Side-chain changes in an antibody against a glutaredoxin domain

The surface covered by this antibody Fv consisted of a helix and its neighbouring loops on a glutaredoxin domain-containing protein from Gammaproteobacteria. The helix presented arginines, phenylalanines, an asparagine and a histidine, while the loops added charged, polar and small nonpolar residues.

Target sequence: MNKTSPRVTLYSTRQCGYCRQAKAFLQKKKVPFAEYDVERNRRAFNEFHRAGGRGVPLIVIGNRSFNGFQPKQLEKALRAAGFNV

Starting antibody: VH: EVQLQESGPSLVKPSQTLSLTCSVTGDSVTSLGWSWIRKFPGNKLEYMGYIFLSGRTNYHPSLKSRISITRDTSKNQYYLQLNSVTTEDTATYYCARVDLVYWGQGTSVTVSS VL: DIVLTQSPATLSVTPGDSVSLSCRASQSIDDALHWYQQKSHESPRLLIKYVDILLSGIPSRFSGSGSGTDFTLSINSVETEDFGMYFCQQSYTDTLTFGGGTKLEIK

Backbone model:
């Protein structure tokens, strides 16, 4: 049951291989998400840092944050949040 | 554990270029970002600038014409170059991770004839 | 540039006293305000990020409050190791700036 899916946000940079993989993963799974470049957007950098980010990508699902791109972990977290993935 | 250490000259003559090195252990200089900060006599701190993962830099506007921050990933080091120094550049220079959690011990630089 | 004005410039106290240090911004900076301690011959130490998020390993006697333009660092029952300089710093814009500092010294 996917009644109230939380917001998914990808914090990234342009020259980041794992960020491209994370983006492709979310797109393939048809998960809606916002993407922000932390190097070019100070507000995004502050959000990233406040959420505990130390490197990119950082994926935030609701109030939980996930450092790096680990597809099995991300899949599990998305299912727990109500996404059909 | 993340550790940073500044190195370079303690005395530089006016009009010369100040060059400092920050050696990083326990983290990669390509992790996210690395910065330079200085403390003037009288306890005033100035954030000089930083270099990001992509190599993109951001500099304090007052220094933009004479500052350069670069890195060497093979040595896990990043660098400060400050051109055309004056006695007003006399300060303790710190390197720090961009989140400002880890700082070097600082290196005192005097600009004097 | 966003100017951060810290007051008082010097605060003389006896261990056990509780104190508040003020940081006022020249414009709203939301919650992008951080606090540092610097003791003699040491590097600055981040105590609190984003107004009220205490860093790991920082004693719970330190706390922060405020929003917008007015921010406060509080130390409940000052200990002897707390004497030194305290700086606020904003990250609201790409031109990061520090306040002028407050010196906490023994009375």
């Amino acid at each position: 049951m996917n009644k109230t899916s939380p917001r998914v946000t990808l914090y990234s940079t342009r020259q980041c291989g794992y960020c491209r993989q994370a983006k492709a993963f979310l797109q393939k799974k048809k998960v809606p998400f916002a993407e922000y470049d932390v190097e070019r957007n100070r507000r995004a950098f502050n959000e990233f840092h406040r959420a505990g980010g130390r490197g990119v990508p950082l994926i935030v699902i609701g109030n939980r944050s996930f450092n790096g791109f680990q597809p099995k972990q991300l899949e599990k977290a998305l299912r727990a949040a109500g996404f059909n993935v | 554990e993340v550790q940073l250490q500044e190195s370079g000259p303690s005395l530089v003559k006016p009009s010369q270029t100040l060059s400092l090195t920050c050696s990083v252990t326990g983290d990669s200089v390509t992790s996210l970002g690395w910065s330079w900060i200085r403390k003037f006599p009288g306890n005033k701190l100035e954030y000089m600038g930083y270099i990001f993962l992509s190599g993109r830099t951001n500099y304090h506007p007052s220094l933009k014409s004479r500052i350069s921050i670069t890195r060497d990933t093979s040595k896990n080091q990043y660098y400060l170059q400050l051109n055309s120094v004056t006695t007003e550049d006399t300060a303790t220079y710190y390197c720090a991770r961009v989140d400002l959690v880890y700082w070097g011990q600082g290196t005192s630089v005097t600009v004097s004839s | 540039d966003i100017v951060l004005t810290q007051s008082p410039a010097t605060l003389s106290v006896t261990p056990g006293d509780s104190v508040s240090l003020s940081c006022r911004a020249s414009q709203s900076i939301d919650d992008a305000l951080h606090w540092y301690q610097q003791k003699s011959h040491e590097s600055p130490r981040l105590l609190i990020k984003y107004v009220d998020i205490l860093l790991s390993g920082i004693p719970s006697r330190f706390s922060g409050s405020g929003s917008g333009t007015d921010f406060t660092l509080s130390i409940n029952s000052v200990e002897t190791e707390d004497f030194g300089m305290y700086f606020c710093q904003q990250s609201y814009t790409d031109t990061l700036t520090f306040g002028g500092g407050t010196k906490l010294e023994i009375k």

All structures and binding effects described here were computed, and would need experiments to confirm them. Numbering is sequential along each chain. Antibody residues are marked heavy or light, and all others belong to the target. Each variant was built on and compared with the reference, meaning the best design so far.

The first variant combined heavy D99F, light K49L and light Y50L. Heavy Asp99 had rested against His49, which light Lys49 grazed. Light Tyr50 had hydrogen-bonded to Asn46 and His49 and lain against both and Arg50. The prediction was a regression from the reference. Heavy Phe99 reached Phe45, Phe48 and His49, and light Leu49 met His49, but light Leu50 kept only Arg50. The added nonpolar contact apparently could not replace the tyrosine's hydrogen bonds.

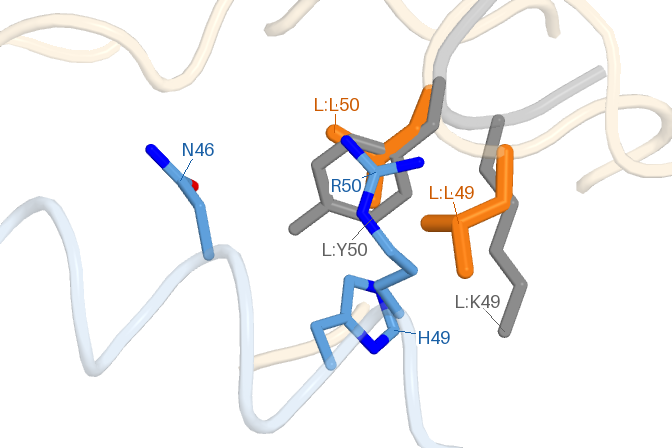
Light Y50L and K49L beside Asn46, His49 and Arg50, with old side chains gray, new ones orange and target residues blue. Each close-up shows one of several predicted models, with close polar atoms joined by dashes; the text counts only contacts that most of the models share.

Heavy R56K came with light I53W. Heavy Arg56 had hydrogen-bonded to the Glu39 backbone and lain against Arg40 despite their like charges, while light Ile53 had brushed Arg50. This binder was expected to bind far less avidly than the reference. It could not be placed reliably on the target, so contacts offered no explanation.

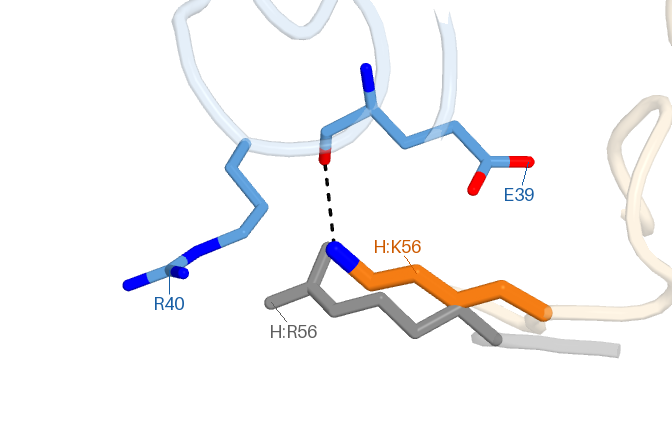
Heavy R56K beside Glu39 and Arg40.

Next came heavy F52I, light S91G and light D94E. Heavy Phe52 had leaned on Glu39 and Phe45, light Ser91 had hydrogen-bonded to Asn46, and light Asp94 had formed a salt bridge with Arg42. Our model estimated that these changes greatly diminished binding. No dependable complex emerged, perhaps because several anchors were disturbed together.

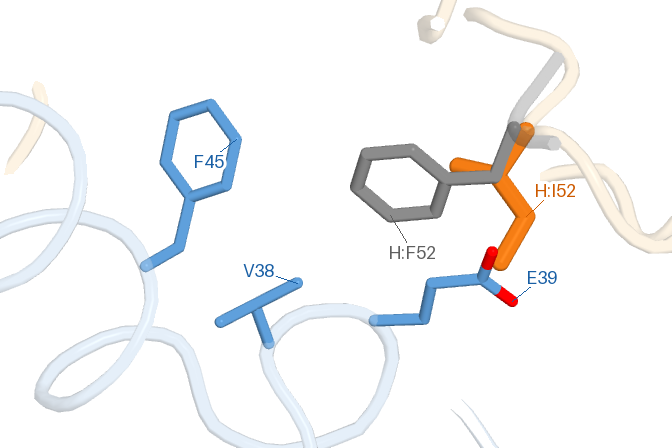
Heavy F52I near Val38, Glu39 and Phe45, with the variant laid onto the earlier pose.

Heavy F52Y and light D94E revisited the ring against Glu39 and Phe45 and the bridge to Arg42. With them, the binder was predicted to grip the target worse. Heavy Tyr52 kept only Glu39, and light Glu94 hardly reached Arg42. Since the charge was conserved, the lost bridge suggested that the acid's length mattered.

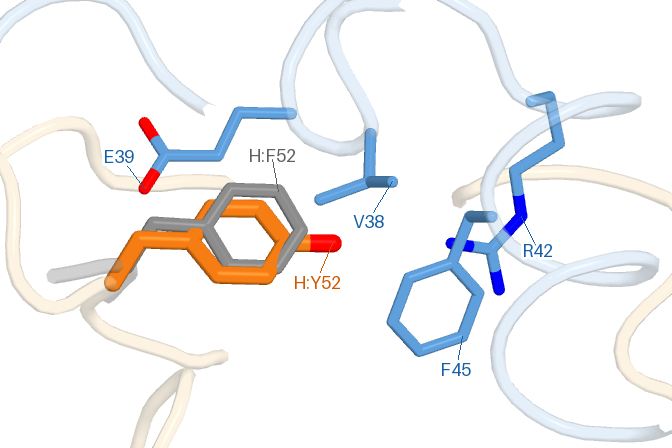
Heavy F52Y among Val38, Glu39, Arg42 and Phe45.

Another variant carried heavy S54M, light I53M and light D94N. Heavy Ser54 had touched Gln15 and hydrogen-bonded to Glu39, light Ile53 had skimmed Arg50, and light Asp94 had paired with Arg42. The computed result was a large step back from the reference. The binding geometry was uncertain, though removing both a hydroxyl and a charge plausibly cost polar contacts.

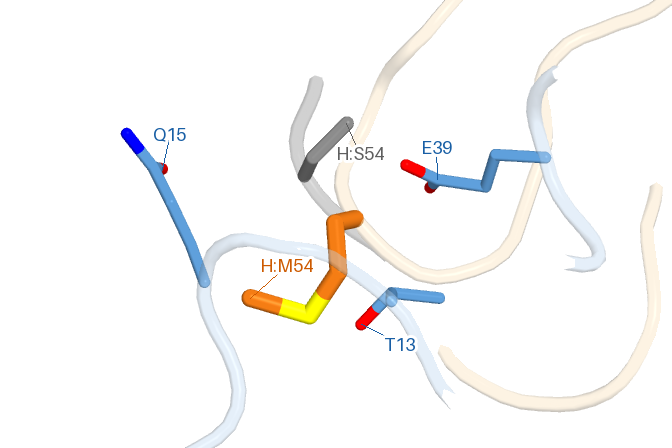
Heavy S54M near Thr13, Gln15 and Glu39.

Heavy R56M and D99S replaced the arginine at Glu39 and Arg40 and the aspartate at His49. The variant was predicted to bind much less avidly than the reference, and its position was unresolved. Methionine's side chain cannot donate arginine's hydrogen bond, which may have contributed.

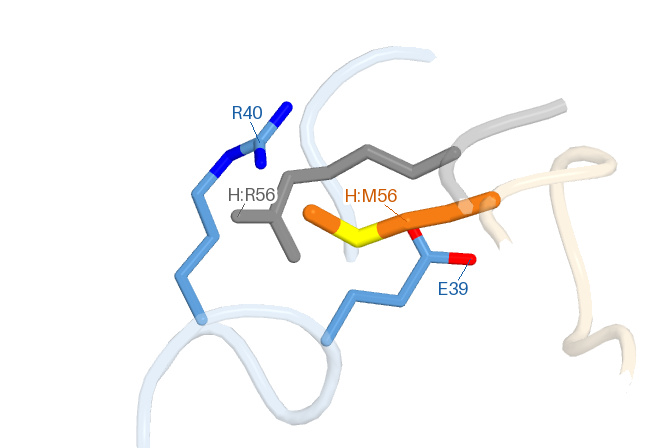
Heavy R56M beside Glu39 and Arg40.

Light Y50Q and S91Y changed both residues that had hydrogen-bonded to Asn46. Our model estimated a steep fall in binding and gave no trustworthy arrangement. Glutamine lacks the ring's broad surface, and a tyrosine may have crowded the serine's place.

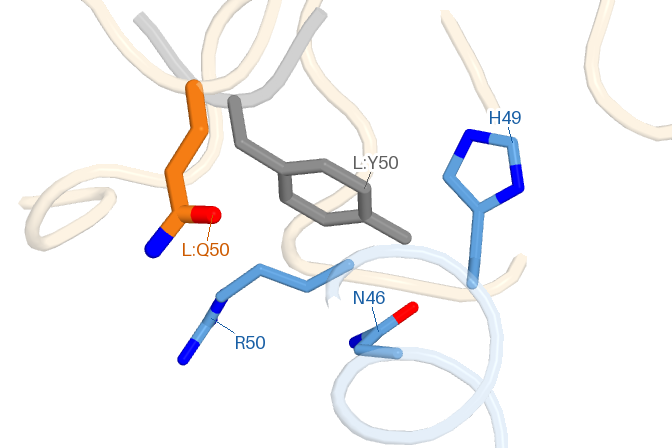
Light Y50Q beside Asn46, His49 and Arg50.

Heavy L32I and L100Y were joined by light D94S. Heavy Leu32 had nestled against Val38, Phe45 and Phe48, heavy Leu100 had made no lasting contact, and light Asp94 had bridged to Arg42. The predicted grip was far worse. With no reliable structure, altered branching at the hydrophobic patch and the missing charge remained only possible causes.

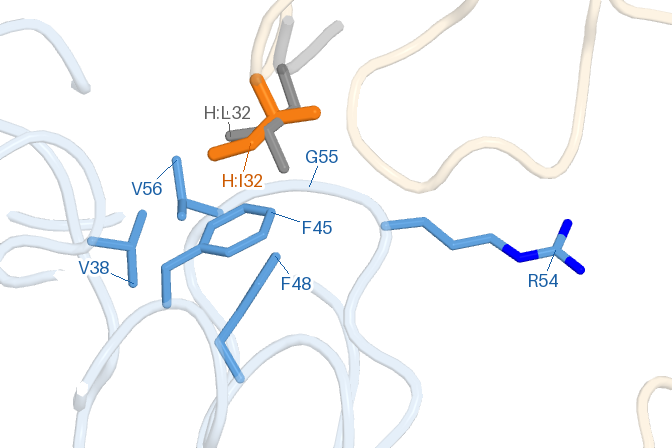
Heavy L32I near Val38, Phe45, Phe48 and Val56.

Light D31E and Y92K followed. Light Asp31 had formed a salt bridge with Arg50, and light Tyr92 had grazed Arg42 and Asn46. The prediction was an improvement on the reference, and both changes were carried forward. Light Glu31 kept the bridge and also lay against Arg50, while light Lys92 remained peripheral. Glutamate's extra methylene may have improved the fit, although neither change was tested alone.

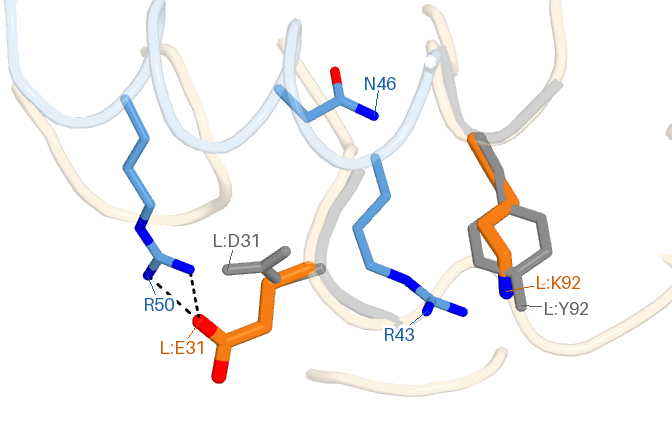
Light D31E and Y92K near Arg43, Asn46 and Arg50.

Heavy L53Y was paired with light Y50R. Heavy Leu53 had touched Thr13 and bonded through its backbone to Glu39, while light Tyr50 had spanned Asn46, His49 and Arg50. This binder was expected to bind far less avidly than the reference. Its placement was doubtful, but an arginine so near the target's Arg50 could have been repelled.

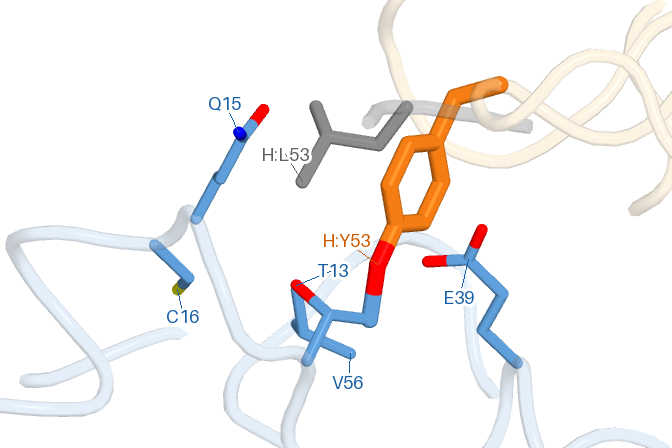
Heavy L53Y near Thr13, Gln15 and Glu39.

Heavy T30Y, Y50V and R97F came together. Heavy Thr30 had lacked a stable contact, heavy Tyr50 had hydrogen-bonded to Arg42, and heavy Arg97 had brushed Arg54. Our model estimated that the changes boosted binding, and all three entered the reference. Heavy Tyr30 settled against Gly55, heavy Val50 lost touch with the target, and heavy Phe97 only skimmed Arg54. Heavy Leu32 gained Val56, while it and heavy Phe52 left Phe45. New loop packing and less positive charge near Arg54 may have outweighed the losses.

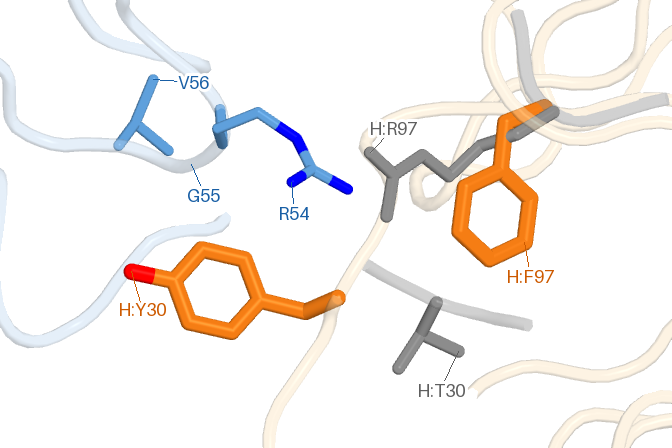
Heavy T30Y and R97F near Arg54, Gly55 and Val56, with the earlier binder laid onto the new pose.

Heavy V98D, heavy D99N and light D94L were tried next. Heavy Val98 had rested on Phe45, heavy Asp99 had touched His49 and by now bridged to Arg54, and light Asp94 had paired with Arg42. The modelled grip was much worse. Heavy Asn99 and light Leu94 still touched His49 and Arg42 respectively, but both salt bridges vanished, and heavy Asp98 scarcely met Phe45. The likely fault was removing acids beside arginines while adding one beside a nonpolar ring.

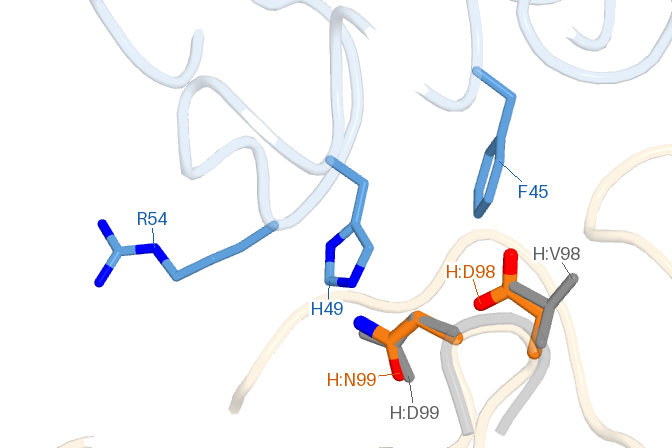
Heavy D99N and V98D near Phe45, His49 and Arg54.

Heavy L32K and light Y50I replaced the leucine against Phe48 and Val56 and the tyrosine across Asn46, His49 and Arg50. A large regression from the reference was predicted, without a credible complex. A charge in the hydrophobic patch and the loss of the tyrosine's hydroxyl were both plausible penalties.

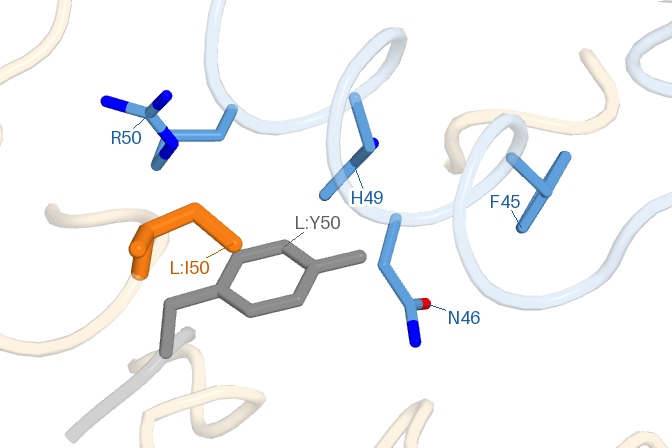
Light Y50I near Phe45, Asn46, His49 and Arg50.

Heavy R56E and light S91D put acids in place of the hydrogen-bond partners of the Glu39 backbone and Asn46. The variant was expected to bind far less avidly than the reference. No firm pose was found, and any attraction to Arg40 was apparently insufficient.

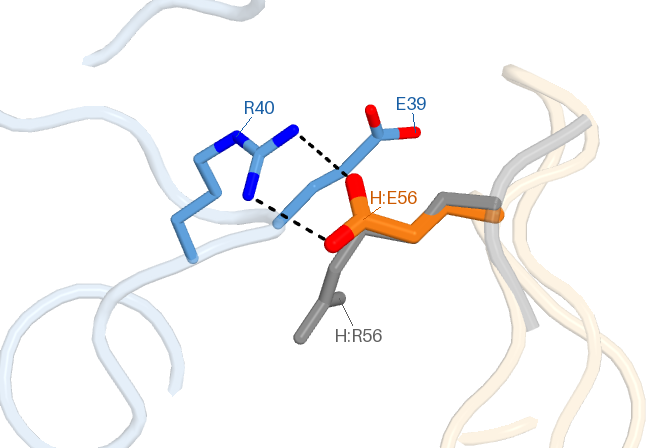
Heavy R56E beside Glu39 and Arg40.

Heavy F97Q accompanied light K49T. Heavy Phe97 had grazed Arg54, while the framework residue light Lys49 now lay against His49 and hydrogen-bonded to its backbone. Our model estimated sharply diminished binding. Heavy Gln97 made no lasting contact, and light Thr49 hardly reached His49. Threonine was probably too short for the backbone bond, though losing the phenyl ring may also have mattered.

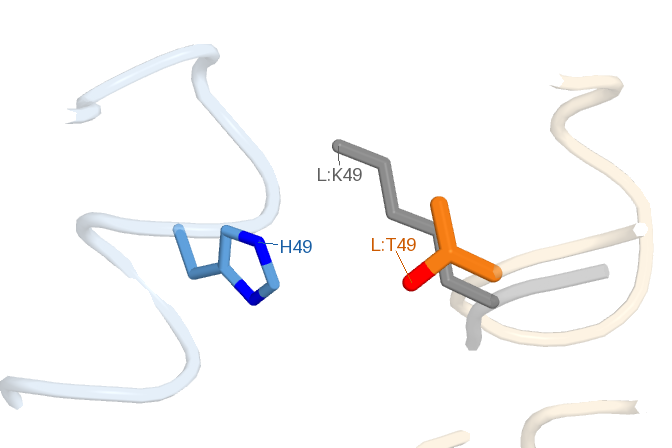
Light K49T beside His49.

Heavy L53R and R56E changed a leucine that by now only brushed Glu39 and the arginine that held the Glu39 backbone beside Arg40. This binder was predicted to grip far worse. Heavy Glu56 formed a salt bridge with Arg40 but lost the backbone bond, and heavy Arg53 merely skimmed Gln15 and Glu39. Arginine's particular hydrogen bonding may have counted for more than charge matching, consistent with the earlier lysine and methionine variants.

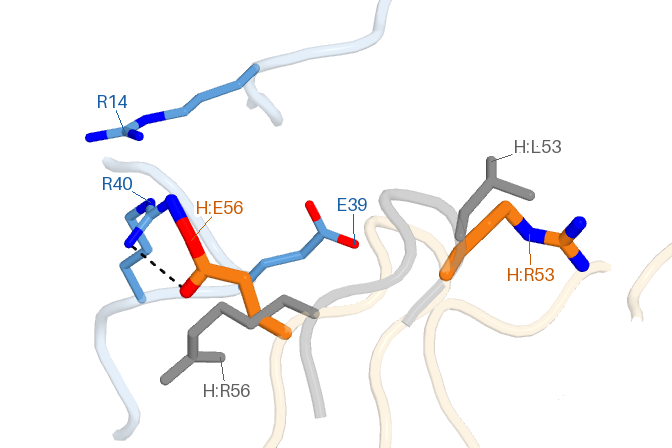
Heavy R56E and L53R near Arg14, Glu39 and Arg40.

The best design overall carried heavy T30Y, Y50V and R97F with light D31E and Y92K. It was predicted to bind far better than the starting antibody, with a confidently modelled interface.

Final antibody: VH: EVQLQESGPSLVKPSQTLSLTCSVTGDSVYSLGWSWIRKFPGNKLEYMGVIFLSGRTNYHPSLKSRISITRDTSKNQYYLQLNSVTTEDTATYYCAFVDLVYWGQGTSVTVSS VL: DIVLTQSPATLSVTPGDSVSLSCRASQSIDEALHWYQQKSHESPRLLIKYVDILLSGIPSRFSGSGSGTDFTLSINSVETEDFGMYFCQQSKTDTLTFGGGTKLEIK

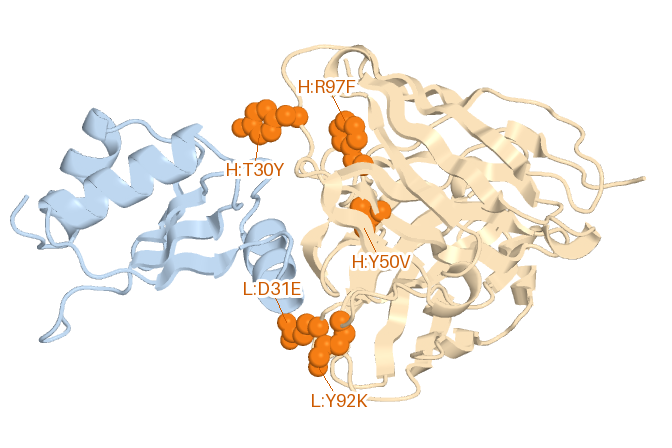
The whole final complex, with the target pale blue, the binder pale orange and side chains that differ from the start as orange spheres.

Along the helix, the predictions favored light Tyr50 and a small light Ser91 bonding to Asn46, with light Lys49 reaching the His49 backbone. They favored acids facing three target arginines: light Glu31 at Arg50, light Asp94 at Arg42 and heavy Asp99 at Arg54. Nonpolar or aromatic side chains suited the uncharged surface, with heavy Leu32 on Phe48 and Val56, heavy Val98 on Phe45 and heavy Tyr30 on Gly55. Glu39 was best held by heavy Phe52, Ser54 and Arg56.

The predictions disfavored replacing light Tyr50 or heavy Arg56, lengthening or neutralizing light Asp94, and putting charges against the target's phenylalanines. Because every variant combined changes, each of these single-position preferences remained an inference.